Reshaping a minibinder against the Jerky protein homolog

The target was the HTH CENPB-type domain of the human Jerky protein homolog: QRRTLHTPKLEHLDRVLYEWFLGKRSEGVPVSGPMLIEKAKDFYEQMQLTEPCVFSGGWLWRFKARHGIKKLD

The starting design was a minibinder of 94 residues: SSPEDVAGFKEYFDEAYAEAGGSKVEALQDIVNTFLEVPDPSPNTRLAIQLLNELIADVKANPGKYSAEQVRDAAARRVFRALDMTEEEAAALQ

A model of the two together, with the target as the first chain:
């Protein structure tokens, strides 16, 4: 059955974003959903990615679910 | 859970459903697979997987009974019920 496949570059974005999130949480900085989306867009641009990616509410939900994030601020 | 979390979940379901060519079961399985990627899952995550698998079985056993919207809303109720309870409560329902 058809499944969404991660490219190596999108997998790298996911890992870098999660590491950033963990760093902010360890500093006691509250991280909101809009902050995560904006940072994801920043990383996407910085990494010069060309693969189409929409940082929608659905994308955010999957990011949180994949990493076991129960609550944002 | 927040209204934003519920809306995000439903948006994700709709995206997965469309990507699956209009398959309710494949959209649900995509969500289950997302939870299965979680390392060392909490009792809450394990319960969410359990409740979604039960929904998948129901949909498979009753083809044509549920609209995509009904499946999406049922999935949301099950996921957020599992995630919104205490860890102790979730473990007790395993």
């Amino acid at each position: 059955q058809r499944r969404t496949l991660h490219t190596p570059k999108l997998e790298h974005l996911d890992r870098v974003l999660y590491e950033w999130f963990l760093g902010k949480r360890s500093e006691g900085v509250p991280v909101s959903g809009p902050m995560l989306i904006e940072k994801a867009k920043d990383f996407y641009e910085q990494m010069q990615l060309t693969e189409p990616c929409v940082f929608s509410g659905g994308w955010l939900w999957r990011f949180k679910a994949r990493h076991g994030i129960k609550k944002l601020d | 859970s927040s209204p934003e979390d519920v809306a995000g979940f439903k948006e994700y379901f709709d995206e997965a459903y469309a990507e699956a060519g209009g398959s309710k079961v494949e959209a649900l399985q995509d969500i289950v697979n997302t939870f299965l990627e979680v390392p060392d899952p909490s009792p809450n995550t394990r319960l969410a997987i359990q409740l979604l698998n039960e929904l998948i079985a129901d949909v498979k056993a009753n083809p044509g009974k549920y609209s995509a919207e009904q499946v999406r809303d049922a999935a949301a109720r099950r996921v957020f019920r599992a995630l919104d309870m205490t860890e102790e409560e979730a473990a007790a329902l395993q």

The site centered on a target helix running from G57 to R66, where two glycines and the aromatic W61 lay beside the positively charged R62, K64 and R66. From the binder's first helix, F9 and Y12 rested against target W61, while D5 paired with target K64. The binder's second helix brought F35 to the same tryptophan, T34 to target A65 and E37 to target R66. All structures and binding changes here were computed predictions, not laboratory observations. Each candidate was compared with the parent sequence, meaning the best design up to that point.

The first candidate carried E37D, shortening a glutamate on the binder's second helix that lay against target R66 and formed a salt bridge with it. The swap was computed to be slightly favorable and entered the parent sequence. Aspartate kept the bridge without the packing, and binder D30 gained a bridge to target R3. Charge seemed to matter more here than length.

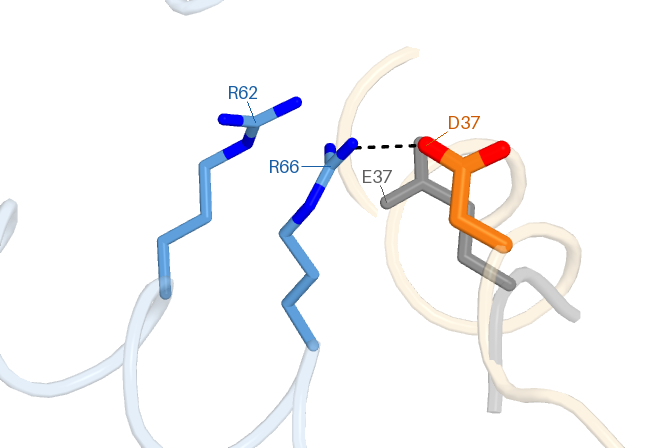
E37D near target R62 and R66, with the old side chain in gray, the new one in orange and target residues in blue. Each close-up shows one of several predicted models, with close polar atoms joined by dashes; the description keeps to bonds found in a majority of the models.

Next came A92Q, in the binder's fifth helix, where alanine had no lasting contact with the target. Predicted binding was about the same, and the swap was not kept. Glutamine made no steady contact either, which probably explained the indifference, although some contacts shifted elsewhere.

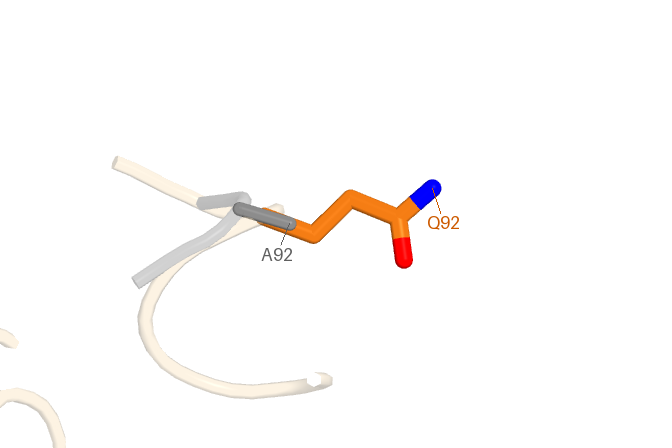
A92Q, with no target residue near enough to draw.

G8Y put a large ring on the first helix, where glycine had only grazed target G57, G58 and W61. This candidate was predicted to bind more weakly and was dropped. The tyrosine did lie against target G57, L60 and W61, so the contacts alone did not explain the loss. Covering more surface was evidently not enough.

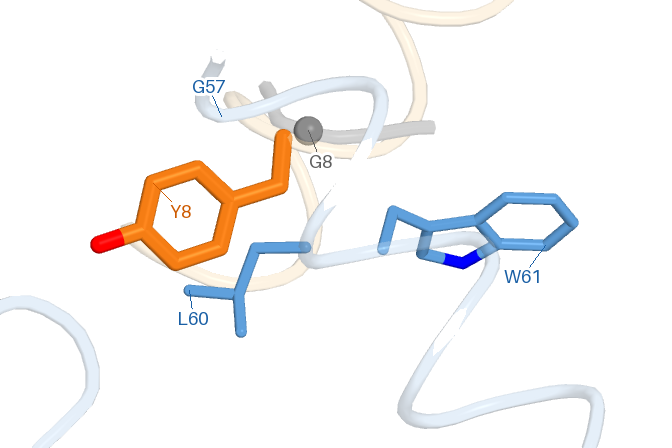
G8Y beside target G57, L60 and W61.

Another candidate combined E19L, D30I and I31V. On the first helix, E19 had touched target Q1, hydrogen-bonded to the backbone of R2 and formed a salt bridge with R3. On the second, D30 also bridged to target R3, and I31 brushed target W61. The combination was far inferior by the score and was discarded. L19 now lay against target R3 and L5, with a backbone hydrogen bond to R3, while I30 touched that arginine and V31 had no steady partner. Binder E15 also lost its bond to target S56. Replacing two acids with hydrocarbons beside an arginine may have been costly, but no single swap could be blamed.

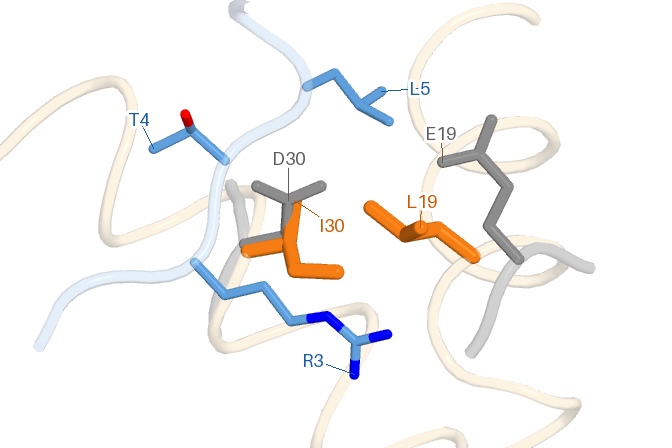
E19L and D30I near target R3, T4 and L5, with the old binder laid onto the new pose.

G8H returned to the glycine that skimmed target G57, G58 and W61. Computed binding hardly changed, so glycine stayed. Histidine settled against target G57, and target R3 exchanged its salt bridge with binder D30 for one with binder E26. The gains and losses may simply have balanced.

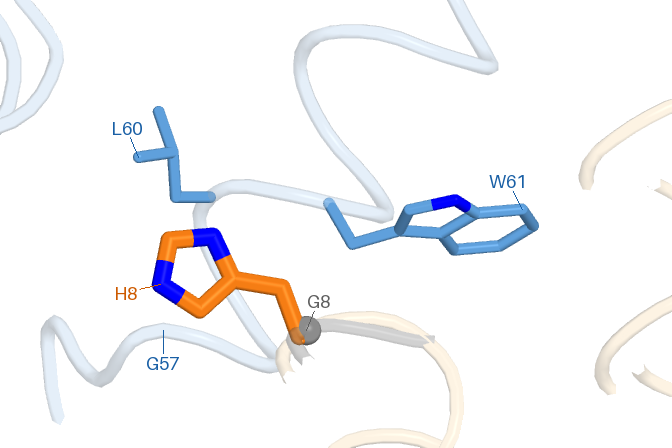
G8H beside target G57, L60 and W61.

S2G changed a serine in the binder's opening loop that had no regular partner on the target. The resulting design was expected to be a stronger binder, and it became the parent sequence. Glycine had no such partner either, and the contacts offered no explanation for the gain.

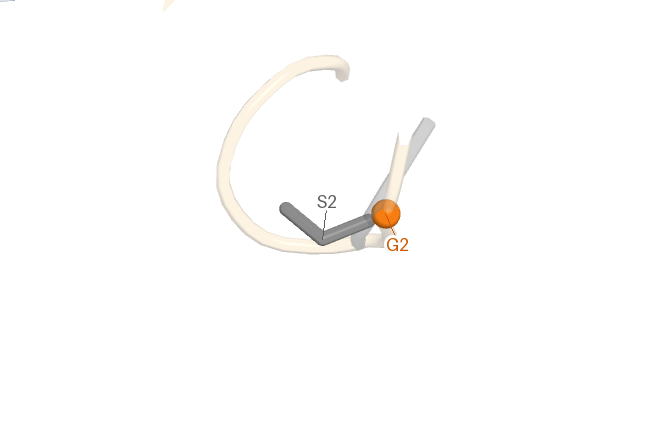
S2G, with no target residue close enough to appear.

In the loop after the binder's second helix, P39E replaced a proline that lightly touched target R66. The swap was computed to be unfavorable and was left behind. Glutamate found no steady contact, and binder D37 lost its bridge to target R66, although binder D30 gained one to target R62. Proline restricts the backbone, and it may have helped hold the neighboring residues in place.

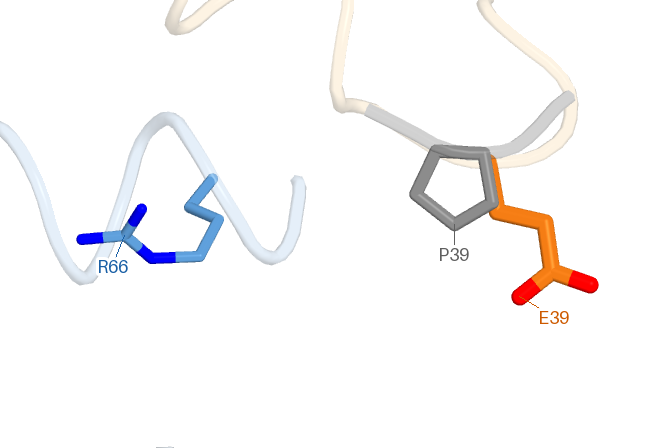
P39E near target R66.

D37A removed the second-helix carboxylate that paired with target R66. The model predicted weaker binding, and aspartate was retained. Alanine made no lasting contact, and binder T34 lost its hydrogen bond and packing with target R62. Since both acids had fared better than alanine, a negative charge here appeared useful in this version of the interface.

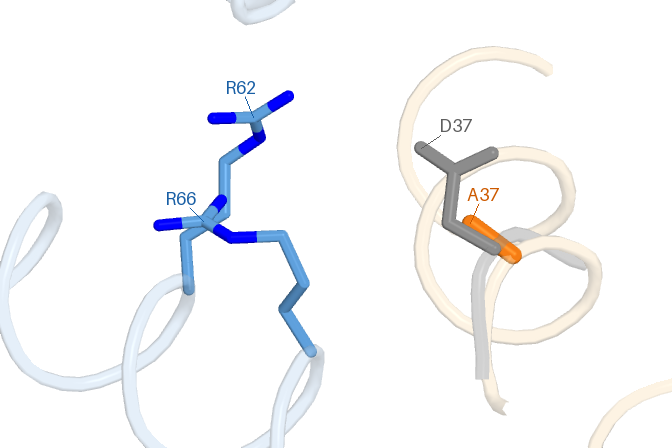
D37A near target R62 and R66.

F9Y, E15N and V38Y arrived together. On the first helix, F9 had rested on target W61 and E15 had hydrogen-bonded to target S56, while the loop residue V38 lay against target R66. This candidate was inferior by the score and went no further. Y9 still met the tryptophan, N15 had no steady partner, and Y38 reached target H67 and G68, its backbone bonding to that of target R66. The pose shifted, and binder Y12 and T34 lost their hydrogen bonds to target R62. That rearrangement may have outweighed the new contacts, whichever swaps caused it.

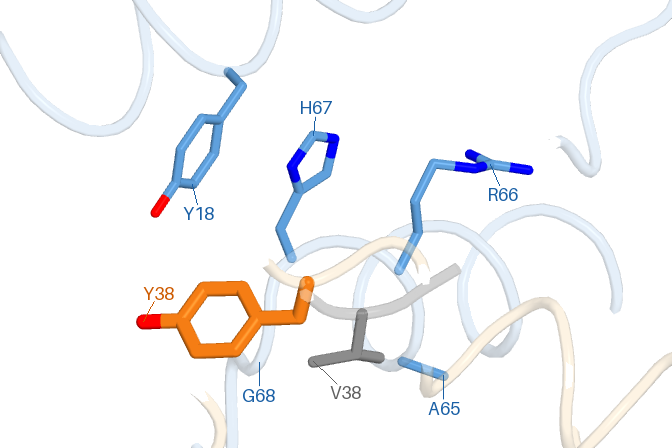
V38Y among target Y18, A65, R66, H67 and G68.

Y12F took the hydroxyl off a first-helix tyrosine that lay across target G58, W61 and R62 and hydrogen-bonded to that arginine. The design was expected to be a weaker binder, so the parent sequence stood. Phenylalanine kept the packing and added target R3, but could not make the hydrogen bond. The links from binder T34 to target R62 and from binder D37 to target R66 lost their polar bonds too, suggesting that the hydroxyl supported a small network.

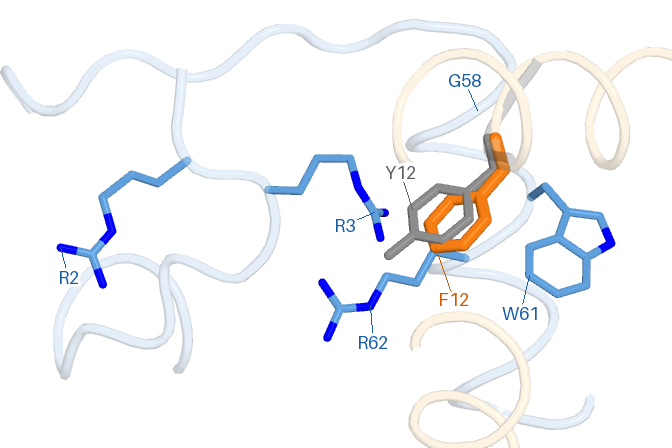
Y12F with target R2, R3, G58, W61 and R62.

G8D placed an acid where the first-helix glycine had glancing contact with target G57, G58 and W61. It was computed to be unfavorable and was not adopted. Aspartate lay against target G57 and W61, and binder E11 gained hydrogen bonds to the target backbone, but binder D37 lost its bridge to target R66. Holding a charge against a largely nonpolar patch may have carried a cost.

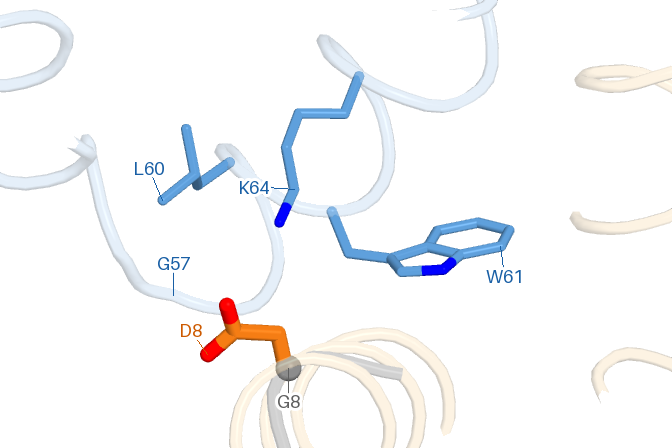
G8D near target G57, L60, W61 and K64.

F35V exchanged the second-helix ring that rested on target W61 for a small, branched side chain. Predicted binding was far weaker, and phenylalanine stayed. The model could no longer place the binder on the target with confidence, so no new contacts could be read. The ring probably helped seat the tryptophan and may also have supported the binder's own fold.

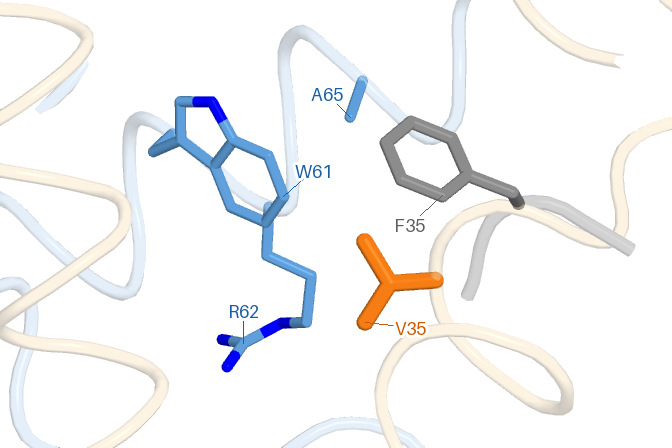
F35V with target W61, R62 and A65, the old binder overlaid on the new pose.

E11N altered a first-helix glutamate that lay over target G57 and G58. By the score it was inferior, and it was set aside. Asparagine hydrogen-bonded to the backbone of both glycines but stayed close-packed only with G58. Meanwhile, binder T34 lost its packing against target R62, and binder D37 its bridge to target R66. The local bonds may have come at the expense of the fit along the second helix.

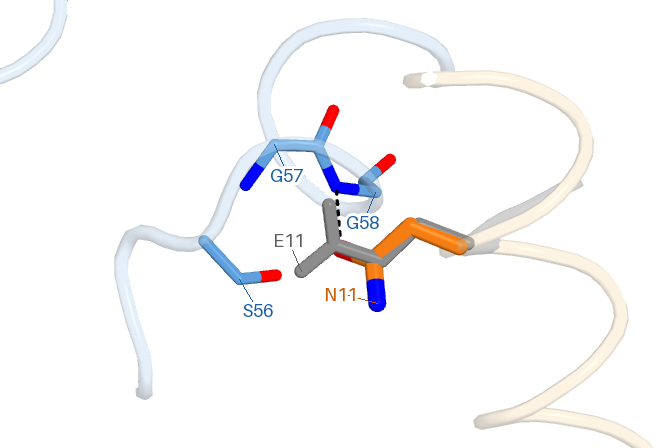
E11N beside target S56, G57 and G58.

One turn along that first helix, E15Y replaced the glutamate that hydrogen-bonded to target S56. The swap was computed to be roughly neutral and was not carried forward. In a shifted pose, tyrosine lay along target Q1 through T4 and bonded to the backbone of T4, while binder T34 let go of target R62. One set of contacts was apparently traded for another of similar worth.

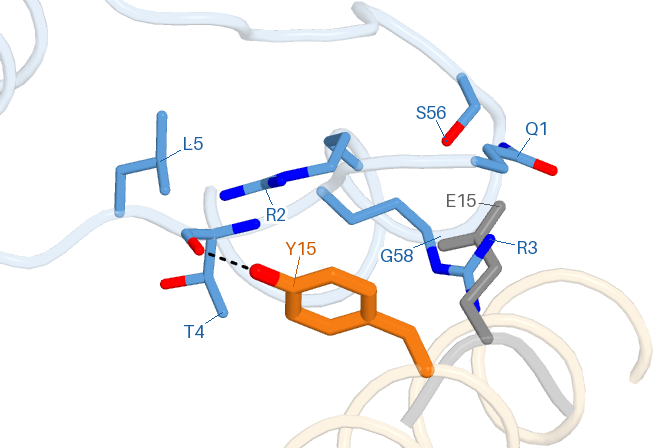
E15Y with target Q1, R2, R3, T4, L5, S56 and G58.

D30E lengthened a second-helix acid that, in the current parent sequence, had no persistent target contact. This candidate was predicted to bind far more weakly and was rejected. Glutamate only skimmed target T4 and R62. Binder L36 and D37 now met target R3, while the contacts from binder T34 to target R62 and binder D37 to target R66 disappeared. One extra methylene may have disturbed how the helix sat, though the size of the loss was hard to explain.

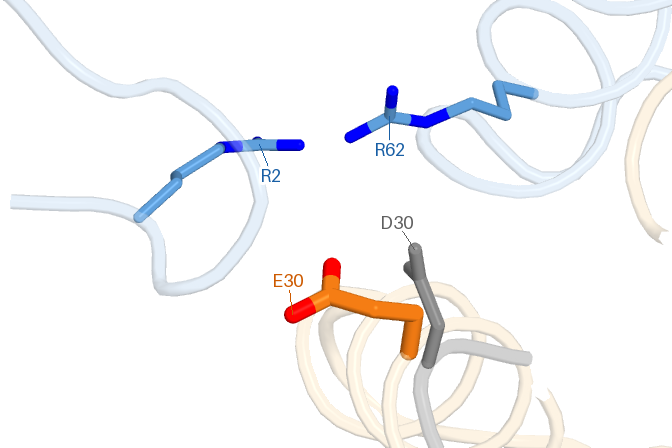
D30E near target R2 and R62.

G8Q, Y12F and T34F were then tried together. G8 had brushed target G57, G58 and W61, Y12 had covered target G58, W61 and R62, and T34 had touched target R62 and A65. Both Y12 and T34 had hydrogen-bonded to target R62. The candidate was slightly superior by the score, and all three swaps joined the parent sequence.

Q8 lay against target G57, L60 and W61 and hydrogen-bonded to target K64. F12 kept the tyrosine's packing and added target R3, while F34 spread across target R3, W61, R62, A65 and R66. From the binder's fourth helix, V79 and F80 now reached target W61, although binder D37 lost its salt bridge. A fuller nonpolar enclosure of the tryptophan may have replaced the earlier polar network. Y12F had been unfavorable by prediction on its own, so its companions seemed to matter, but their contributions could not be separated.

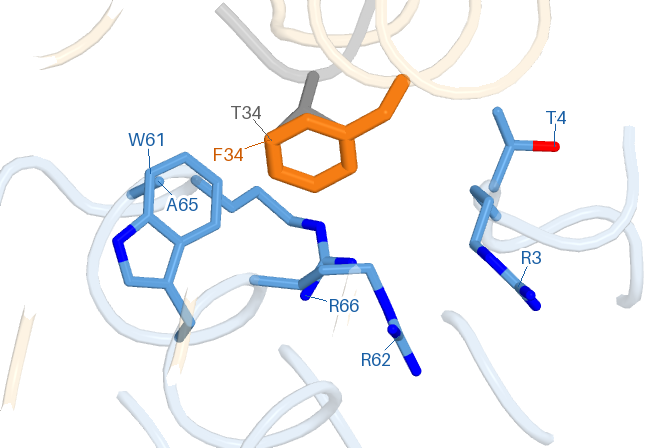
T34F among target R3, T4, W61, R62, A65 and R66.

The following candidate carried Q8M, F34Y and M85Q. Q8 had touched target G57, L60 and W61 and bonded to K64, F34 had spanned target R3, W61, R62, A65 and R66, and the loop residue M85 had no steady partner. The set was computed to be strongly unfavorable and was dropped. M8 kept the packing without the hydrogen bond, and Q85 remained unengaged. Y34 hydrogen-bonded to target R62 and R66 but, of the old ring's packing partners, retained only R62. Loss of the lysine bond or of cover on the tryptophan could have contributed.

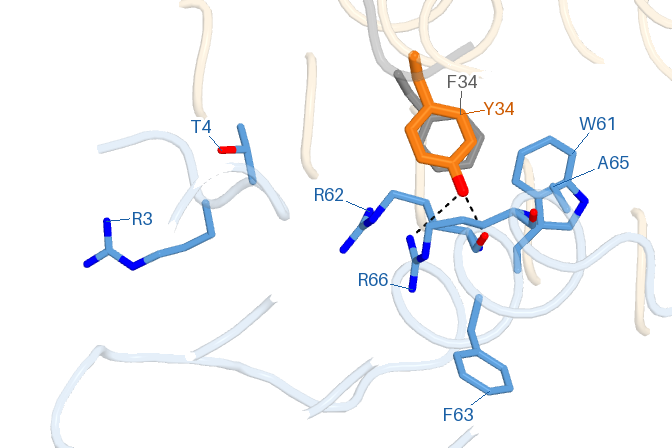
F34Y among target R3, T4, W61, R62, F63, A65 and R66.

Q8V, F9W and D37L changed both of the main binding helices. Q8 had bonded to target K64 while lying on G57, L60 and W61, F9 had touched target W61, and D37 by now rested on target T4. The design was expected to be a far weaker binder, and none of the swaps was kept. No reliable arrangement of the complex emerged. A bulkier ring might have crowded the site, and valine is a poor helix former, but both explanations remained conjecture.

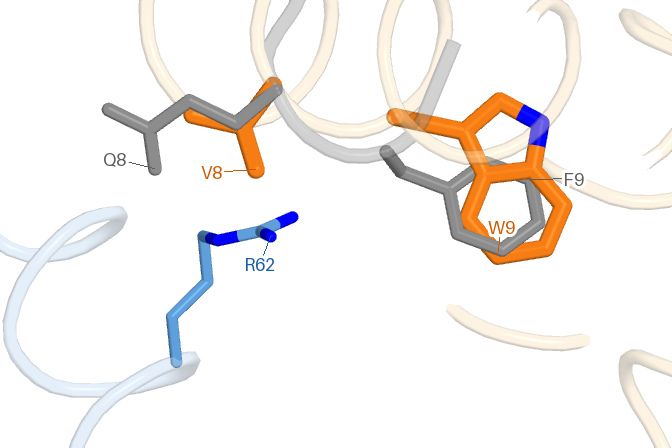
Q8V and F9W with target R62, the old binder superimposed on the new pose.

V38L extended a residue in the loop after the second helix, where valine now only grazed target R66. This candidate was predicted to bind slightly more tightly and became the parent sequence. Leucine lay against that arginine, probably because its extra reach let it meet the hydrocarbon part of the side chain.

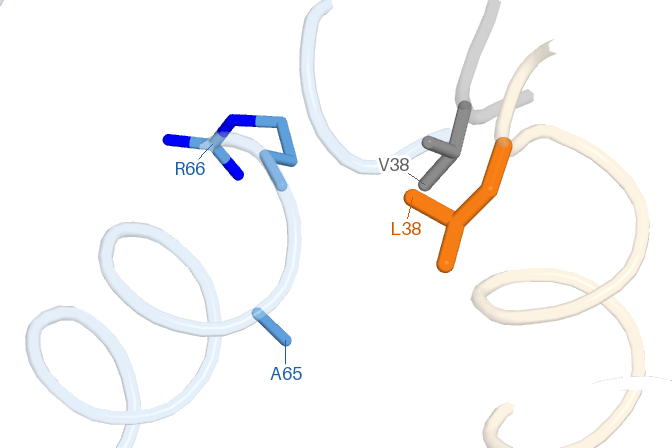
V38L beside target A65 and R66.

That design was the best overall and was far superior to the start by the score, with a confidently predicted interface. It carried S2G, G8Q, Y12F, T34F, E37D and V38L: SGPEDVAQFKEFFDEAYAEAGGSKVEALQDIVNFFLDLPDPSPNTRLAIQLLNELIADVKANPGKYSAEQVRDAAARRVFRALDMTEEEAAALQ

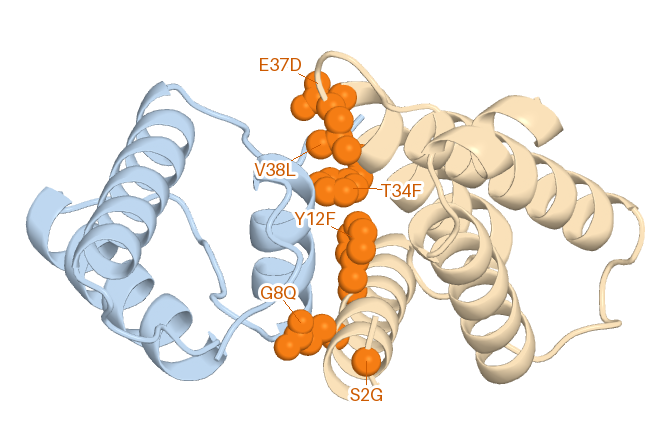
The whole final complex, with the target in pale blue, the binder in pale orange and the side chains that differ from the start as orange spheres.

Taken together, the predictions favored a binder that surrounded target W61 with nonpolar side chains, here F9, F12, F34, F35, V79 and F80. The ring at binder position 35 had the clearest individual support, while F12 and F34 were favored only as a set with Q8. Within that set, glutamine combined packing with a hydrogen bond to target K64, whereas tyrosine, histidine and aspartate alone at position 8 brought no gain.

Around this center, the favored design used acids to meet the target's basic and polar groups: binder D5 with target K64, binder E11 with the backbone of target G57, and binder E15 with target S56 and R62. Target R66 was served by leucine at binder position 38. An acid at binder position 37 had helped earlier, though its salt bridge was absent from the final interface.

The predictions argued against shrinking binder F35, lengthening D30, replacing P39 with glutamate or E11 with asparagine, and removing the Y12 hydroxyl in isolation. They also disfavored the combinations that put hydrocarbons in place of acids or replaced Q8. Extra contacts with the target's N-terminal tail were no dependable gain, particularly when they came with a looser modelled hold on the helix bearing W61 and R62.